Designing a minibinder against the phosphohistidine phosphatase SixA

How can a small protein grip a surface that mixes charged, polar and greasy groups? This site on SixA, a phosphohistidine phosphatase from a Thiotrichaceae bacterium, sets arginines, lysines and histidines beside acids, prolines and a tyrosine. A binder must cover the nonpolar parts while replacing the hydrogen bonds of any water it displaces.

Target sequence: MTINRLYFAQHGLAVDKTKNSDRPLSASGIEQTELMAAQLSKQQITISKIFHSGKLRASQTADIFAKRLSVAAVSAVDYLSPNSDISIVTALLDTDAALYVGHLPHIDKFTSTLLTGDENKSIIYFQNSGVLCLESTPQNFQVKWYLTPAQLVL

Starting binder, 64 residues: MLTPEEQALALFLRAMGYDDDEIEDSLKDPEYLRSRAANYLGLSDPEGITVEEILRAAREAAAR

Backbone model:
Amino acid sequence: MTINRLYFAQHGLAVDKTKNSDRPLSASGIEQTELMAAQLSKQQITISKIFHSGKLRASQTADIFAKRLSVAAVSAVDYLSPNSDISIVTALLDTDAALYVGHLPHIDKFTSTLLTGDENKSIIYFQNSGVLCLESTPQNFQVKWYLTPAQLVL
Amino acid sequence: MLTPEEQALALFLRAMGYDDDEIEDSLKDPEYLRSRAANYLGLSDPEGITVEEILRAAREAAAR
Repeated sequence: MTINRLYFAQHGLAVDKTKNSDRPLSASGIEQTELMAAQLSKQQITISKIFHSGKLRASQTADIFAKRLSVAAVSAVDYLSPNSDISIVTALLDTDAALYVGHLPHIDKFTSTLLTGDENKSIIYFQNSGVLCLESTPQNFQVKWYLTPAQLVL
Repeated sequence: MLTPEEQALALFLRAMGYDDDEIEDSLKDPEYLRSRAANYLGLSDPEGITVEEILRAAREAAAR
């Protein structure tokens, strides 16, 4: 099994838990995620499968990407929970071109481990609904690109 | 009850765009947070970072 590309997204902006304890995406979170999904579709980015944490804000983010990018396989997984052990997650990578929709600090630690071997060496300035593309090298992964809603605002 | 260090780290994370749940989860790993704040300031010793330096990182992040 060869992994060439991986994609990572922090869930879209969510409603404050005092307003709705399930924390669905806010109106702006939906809009920004749809803007990102449309841009990826325009650039003909292919996503093979979407994994998410199972939190409502993550599943809604995943569903928006899945709809616009025509991704049939969307799965909730335990290892994307905010406190999941990074060593376990890296051993479970088995799907090329997968999109992982998760949370801080976990996705920052996850990608830091892939990029540097050290979960504490943060490189990425994650933003809600932003999409990070990592490309494999013989030793590690490298950042191919990072695209955020702020770059797409007109 | 948050310690002064934890309060400074929470301010830094909020300036970096973390939501309340993400701040709460992140505060469970102070080594990660010290490393992130030290890296933001270009400091080579994350274990030696001071509360004042973390607050500086928070102020600089908020101003961006």

All structures and outcomes here are computed predictions about the interface, not measurements. Each candidate is made from, and compared with, the best design so far, called the parent.

What does D25W do in the binder's second helix? The candidate is a better predicted binder and becomes the parent. The aspartate rests on target P82 and hydrogen bonds to N83. Tryptophan gives up that bond but lies against target K55, P82 and H103, suggesting that broad packing is worth more here.

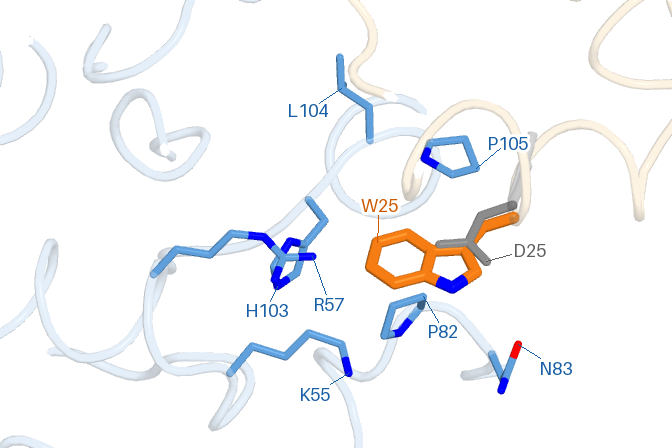
D25W near target K55, P82, N83 and H103, with the old side chain gray, the new one orange and target residues blue. Here and below, any dashes link polar atoms that lie close in one sampled model; the text counts only contacts that most of the models share.

What about Y18M/D19Y, in the loop before that helix? This is a far poorer predicted binder and is dropped. In the parent, Y18 sits against target L104 and D19 forms a salt bridge with target R23. The candidate cannot be placed reliably, perhaps because a ring and a charge leave their positions together.

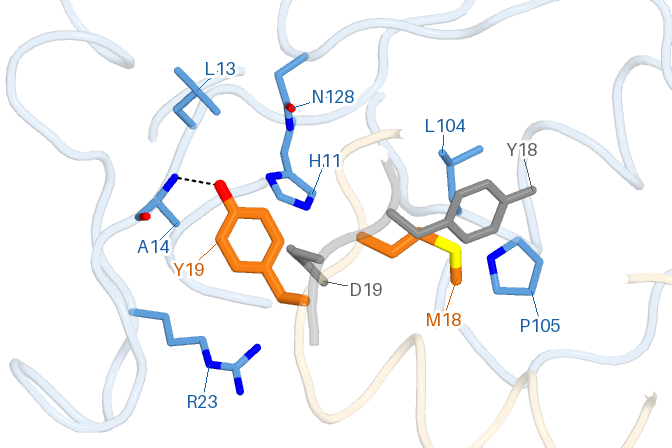
Y18M/D19Y near target R23 and L104.

How does Y18W/W25L fare? It is a poorer predicted binder, so the parent stays. W18 keeps target L104 and adds P105, while L25 reaches target P82 and P105 but loses K55 and H103. Binder D21 also loses its salt bridge to target R57, and binder E22 its bond to the target's L104 backbone. Leucine may be too small, though either change could be responsible.

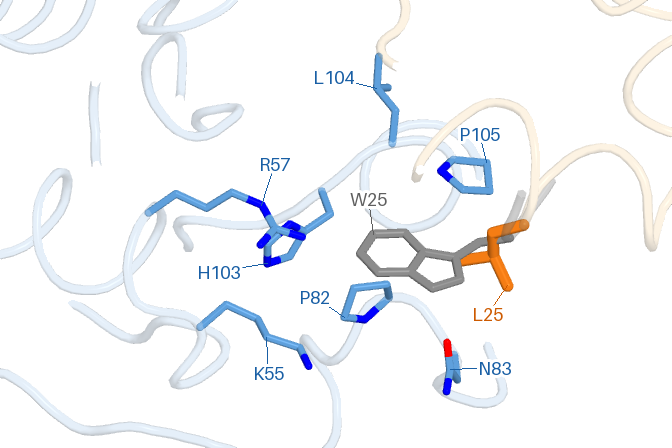
W25L near target K55, P82, H103 and P105.

What follows from R36K/N39S in the third helix? The result is a better predicted binder, and both changes are carried forward. Lysine keeps arginine's salt bridge to target D108 and hydrogen bond to S122, but not its packing against S122. Position 39 only grazes target S122 either way. Binder S35 gains a hydrogen bond to the target's N120 backbone, so the smaller pair may let the helix settle more comfortably.

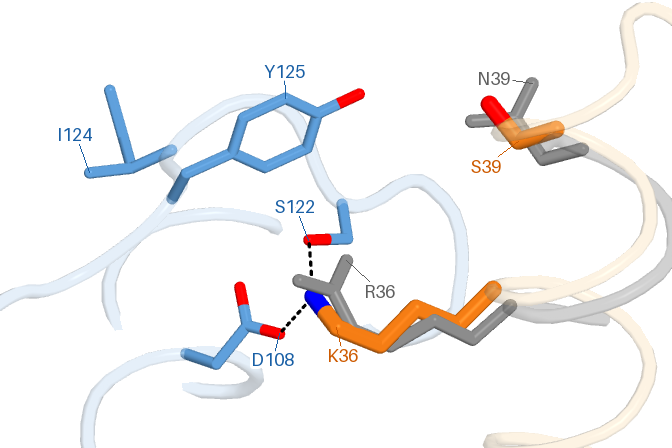
R36K/N39S near target D108 and S122.

Does E52D, in the fourth helix, matter? The candidate is a comparable predicted binder and is not kept. Neither acid makes lasting contact with the target, which probably explains the indifference.

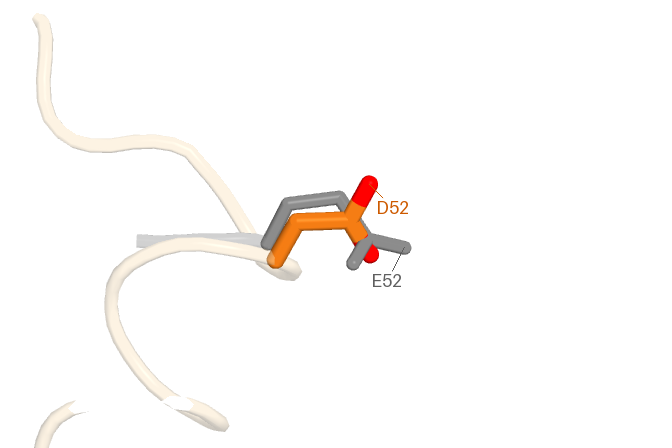
E52D, with no target residue close enough to draw.

What happens with D29S/Y40V? It is about as good a predicted binder as the parent, which stays. In the loop after the second helix, serine trades packing and a salt bridge with target K109 for a hydrogen bond, and removes a negative charge near target E119. Valine scarcely reaches target Y125, where tyrosine packs. Binder E22 loses its bond to target H11, while binder E31 and Y32 gain contacts with target N120, and binder R64 with Y125. Gains and losses may cancel.

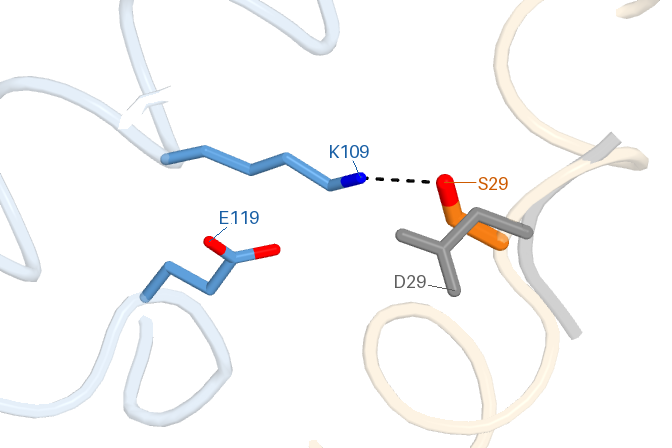
D29S near target K109 and E119.

And D29S/I49P? This is an equivalent predicted binder and is set aside. S29 again hydrogen bonds to target K109, and the backbone of binder Y32 again bonds to target N120. Loop position 49 has no steady partner on the target as isoleucine or proline.

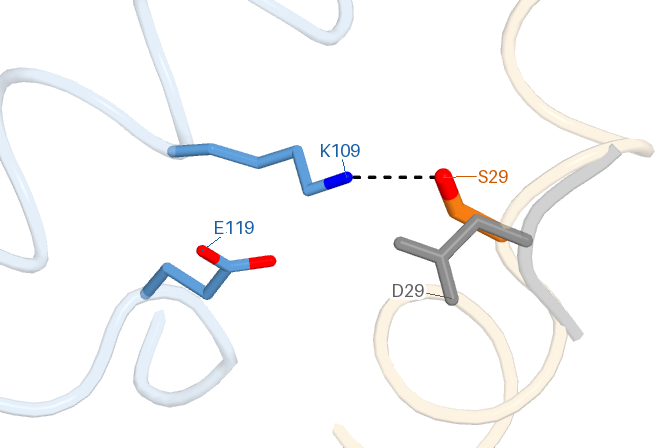
D29S beside target K109 and E119.

How does E24W/E31M/Y40H compare? It is a poorer predicted binder and is discarded. W24 loses glutamate's faint touch on target K17, and methionine cannot keep E31's hydrogen bond to target N120. H40 still packs against target Y125 and adds a hydrogen bond. Meanwhile, binder W25 slips from target K55 and H103 toward N83, and binder Y32 stops packing against N120. These indirect losses may contribute, but no change is isolated.

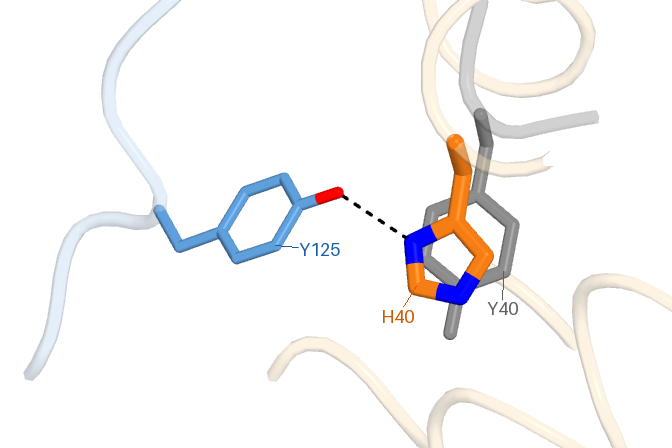
Y40H near target Y125.

What comes of the loop changes D29S/P46A/E47P? They give a similar predicted binder, and the parent stays. Positions 46 and 47 hold no stable target contact before or after. S29 repeats its bond to target K109, and binder Y32 its backbone bond to N120, suggesting that the salt bridge at position 29 is dispensable.

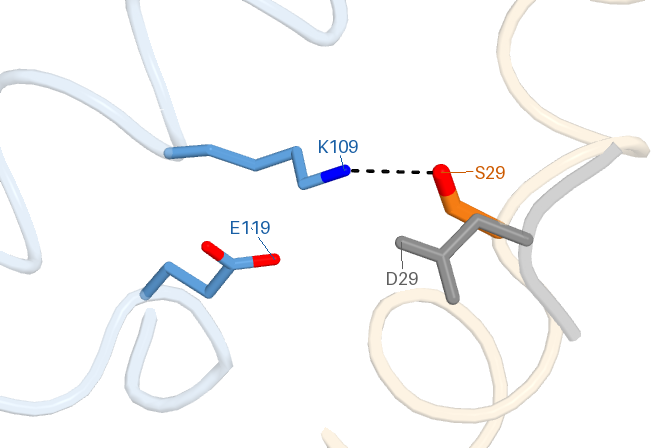
D29S with target K109 and E119.

Where does W25D/K36R/S39D lead? To a far poorer predicted binder, which is dropped. D25 keeps only target P82, losing K55 and H103. R36 regains packing on target S122, D39 brushes target N120, K121 and S122, and binder E31 loses its bond to N120. Removing tryptophan is probably part of the cost, since introducing it alone helps.

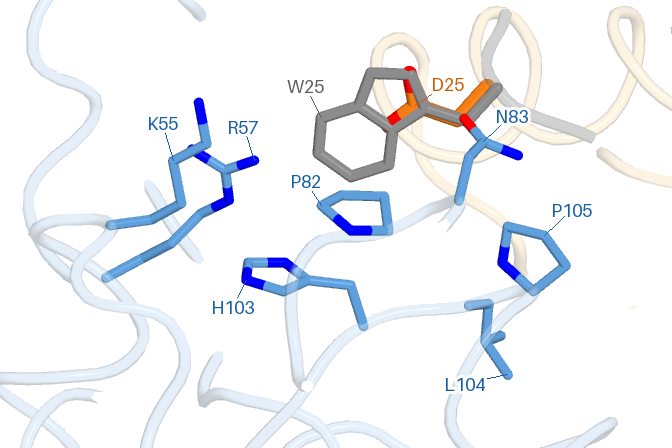
W25D near target K55, P82 and H103.

What is the effect of S26I/K36R/Y40L? The candidate is a far poorer predicted binder and is not kept. In the parent, S26 lies against target P105, K36 engages target D108 and S122, and Y40 meets target Y125. No dependable arrangement emerges for the candidate. Earlier parents accommodate R36, and one candidate tolerates valine at 40, so crowding by the branched I26 is a plausible but unproven cause.

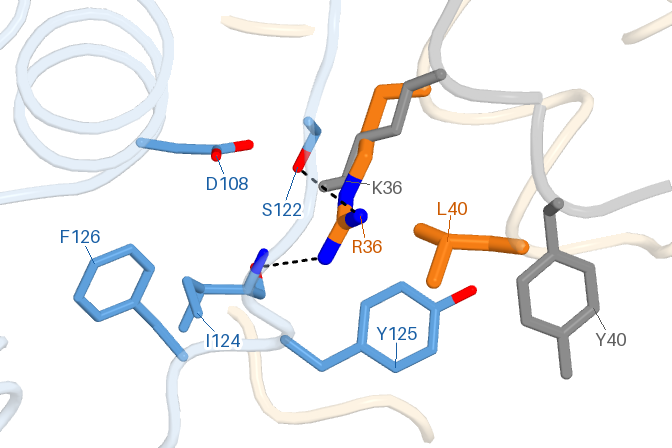
K36R/Y40L near target D108, S122 and Y125.

What about the loop changes M16F/G17S/D29Q? This is a better predicted binder and becomes the parent. Phenylalanine packs against target Y125, as methionine does. Where glycine only skims target Q10 and N128, S17 bonds through its backbone to Q10, hydrogen bonds to the F126 backbone and rests on Q127. Glutamine replaces the salt bridge to target K109 with a hydrogen bond and puts no charge near E119. Binder E22 and E31 gain packing on target H103 and N120, respectively. The new bonds may anchor the loop, but the credit belongs to the set.

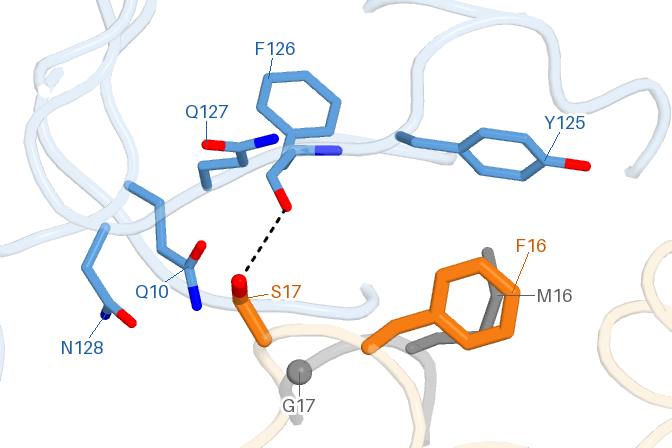
M16F/G17S near target Q10, Y125, F126 and Q127.

What does D21T do in the second helix? It makes a far poorer predicted binder, and the parent stays. D21 forms salt bridges with target K17, R23 and R57. Neutral threonine cannot balance that positive cluster, a likely reason that the candidate has no convincing placement.

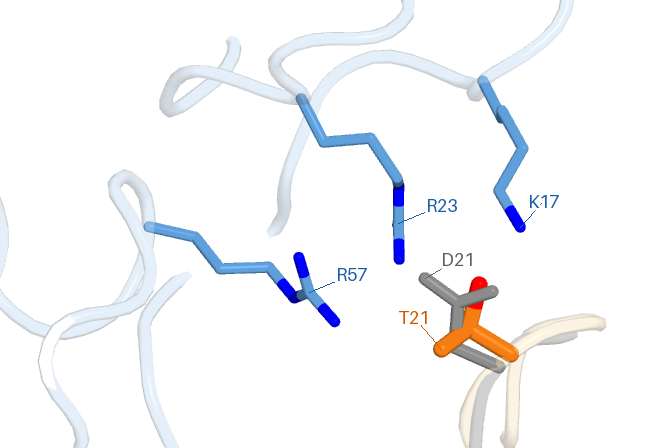
D21T, laid onto the parent's pose, near target K17, R23 and R57.

And E22R, next door? This is a far poorer predicted binder and is dropped. E22 hydrogen bonds to target Q10, H11 and the L104 backbone while packing against H103 and L104. With arginine the docking becomes uncertain, plausibly because a long, positive hydrogen bond donor replaces an acceptor.

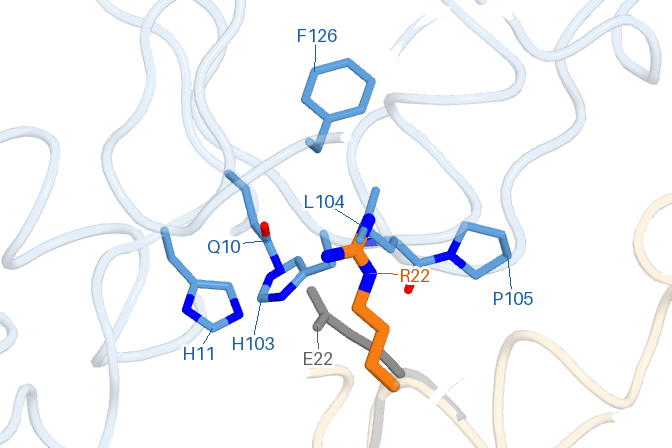
E22R, laid onto the parent's pose, near target Q10, H11, H103 and L104.

How does E22N fare? It too is a far poorer predicted binder, with no trustworthy pose, and is discarded. Asparagine can accept hydrogen bonds but is shorter and neutral. Engaging target Q10, H11 and L104 together may take glutamate's reach, its charge or both.

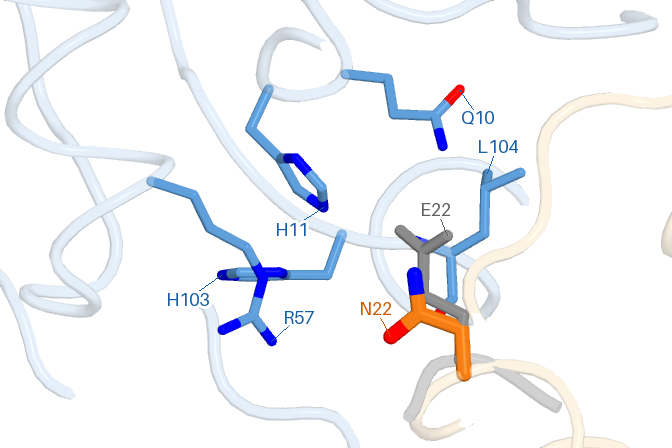
E22N near target Q10, H11 and L104.

What happens with D20V/D21S/S35P? The result is a far poorer predicted binder, so the parent stays. Valine removes an acid near target D16, but serine removes the charge facing target K17, R23 and R57. Proline replaces a serine that bonds to target N120, and may distort the third helix. The complex is too uncertain to read, though the result with D21T suggests that losing D21 could suffice.

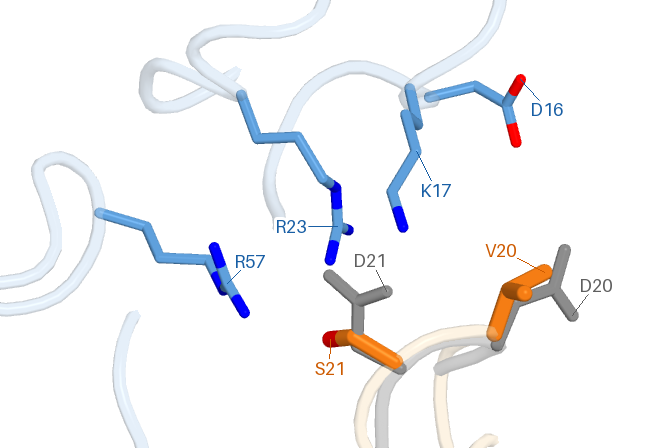
D20V/D21S, laid onto the parent's pose, near target D16, K17, R23 and R57.

What does W25F bring? The candidate is a poorer predicted binder and is not kept. Phenylalanine touches target P82 and N83 but misses K55 and H103. An aromatic ring alone seems insufficient to span the patch that tryptophan's double ring covers.

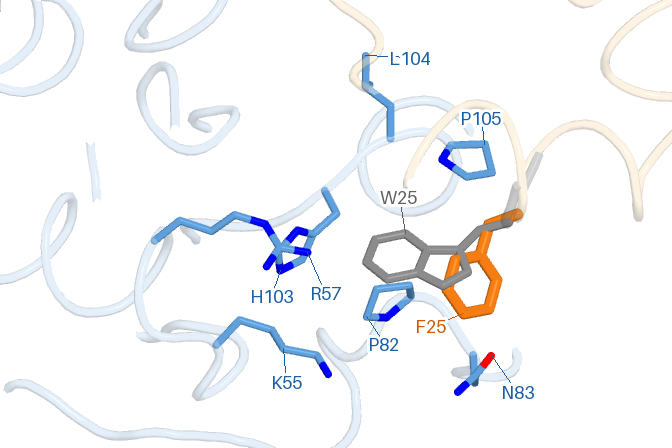
W25F near target K55, P82, N83 and H103.

How does the loop change S17W compare? It is a roughly equal predicted binder, and the parent stays. Tryptophan keeps the backbone bond to target Q10 and loses the bond to F126, while spreading over target L13, F126, Q127 and N128. Wider packing may offset the lost bond.

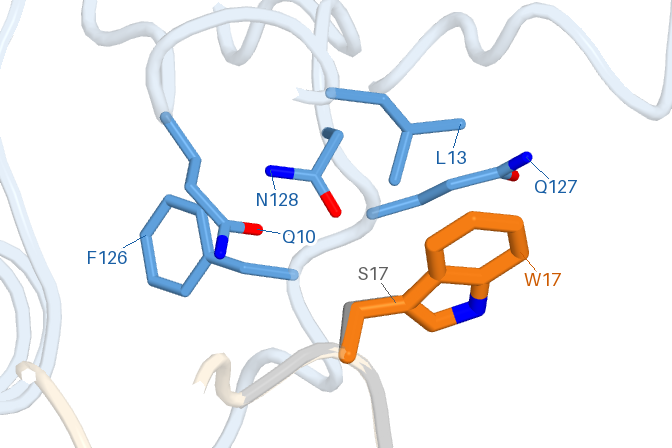
S17W near target Q10, L13, F126, Q127 and N128.

What comes of D21E/E22T/S35R? This is a far poorer predicted binder and is dropped. The acid facing target K17, R23 and R57 grows longer, the one facing target Q10 and H11 disappears, and a bulky arginine replaces the serine beside target N120. No reliable pose is found. Losing E22 could be enough, so the effect of glutamate at 21 remains unknown.

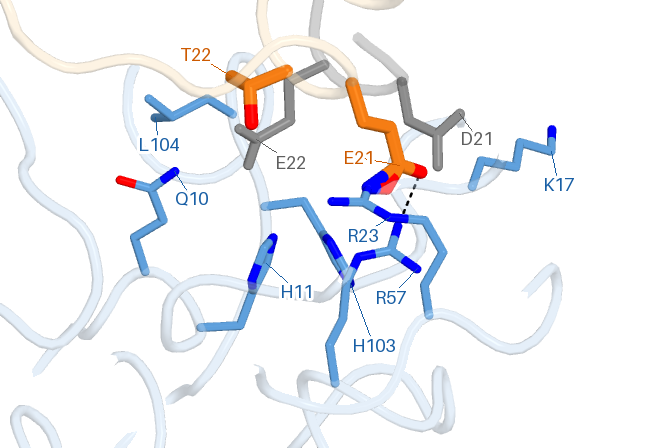
D21E/E22T near target Q10, H11, K17, R23 and R57.

The best design overall carries M16F/G17S/D25W/D29Q/R36K/N39S. It is a far better predicted binder than the start, and its interface is modelled with confidence.

Final sequence: MLTPEEQALALFLRAFSYDDDEIEWSLKQPEYLRSKAASYLGLSDPEGITVEEILRAAREAAAR

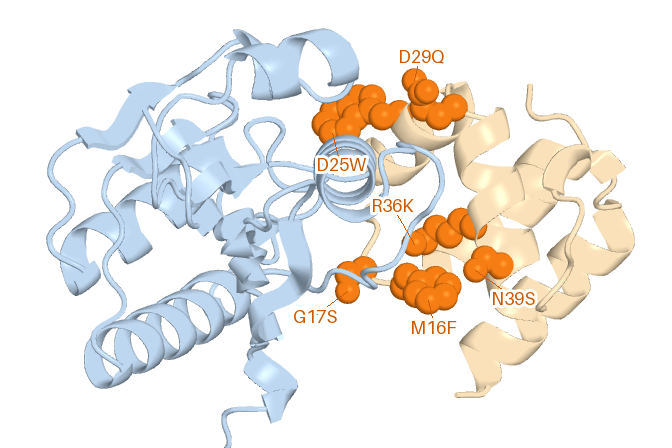
The final complex, with the target pale blue, the binder pale orange and side chains that differ from the start as orange spheres.

What does this target want from a binder? The predictions favor two acidic anchors in the second helix: aspartate at 21 against target K17, R23 and R57, and glutamate at 22 reaching target Q10, H11 and the L104 backbone. A turn away, they favor tryptophan at 25 across target K55, P82 and H103. In the third helix, binder Y32, never varied, lies against target P105, D108, K109 and N120, while a positive side chain at 36 pairs with D108.

Grouped changes give weaker support to binder K36 with S39, to F16 with S17 and a neutral, polar Q29, and to keeping Y18, D19, a small S26 and E31. Position 17 also accepts tryptophan, and the changes at 46, 47, 49 and 52 show no evident benefit. Above all, the predictions argue against removing either anchoring acid or shrinking the side chain at 25.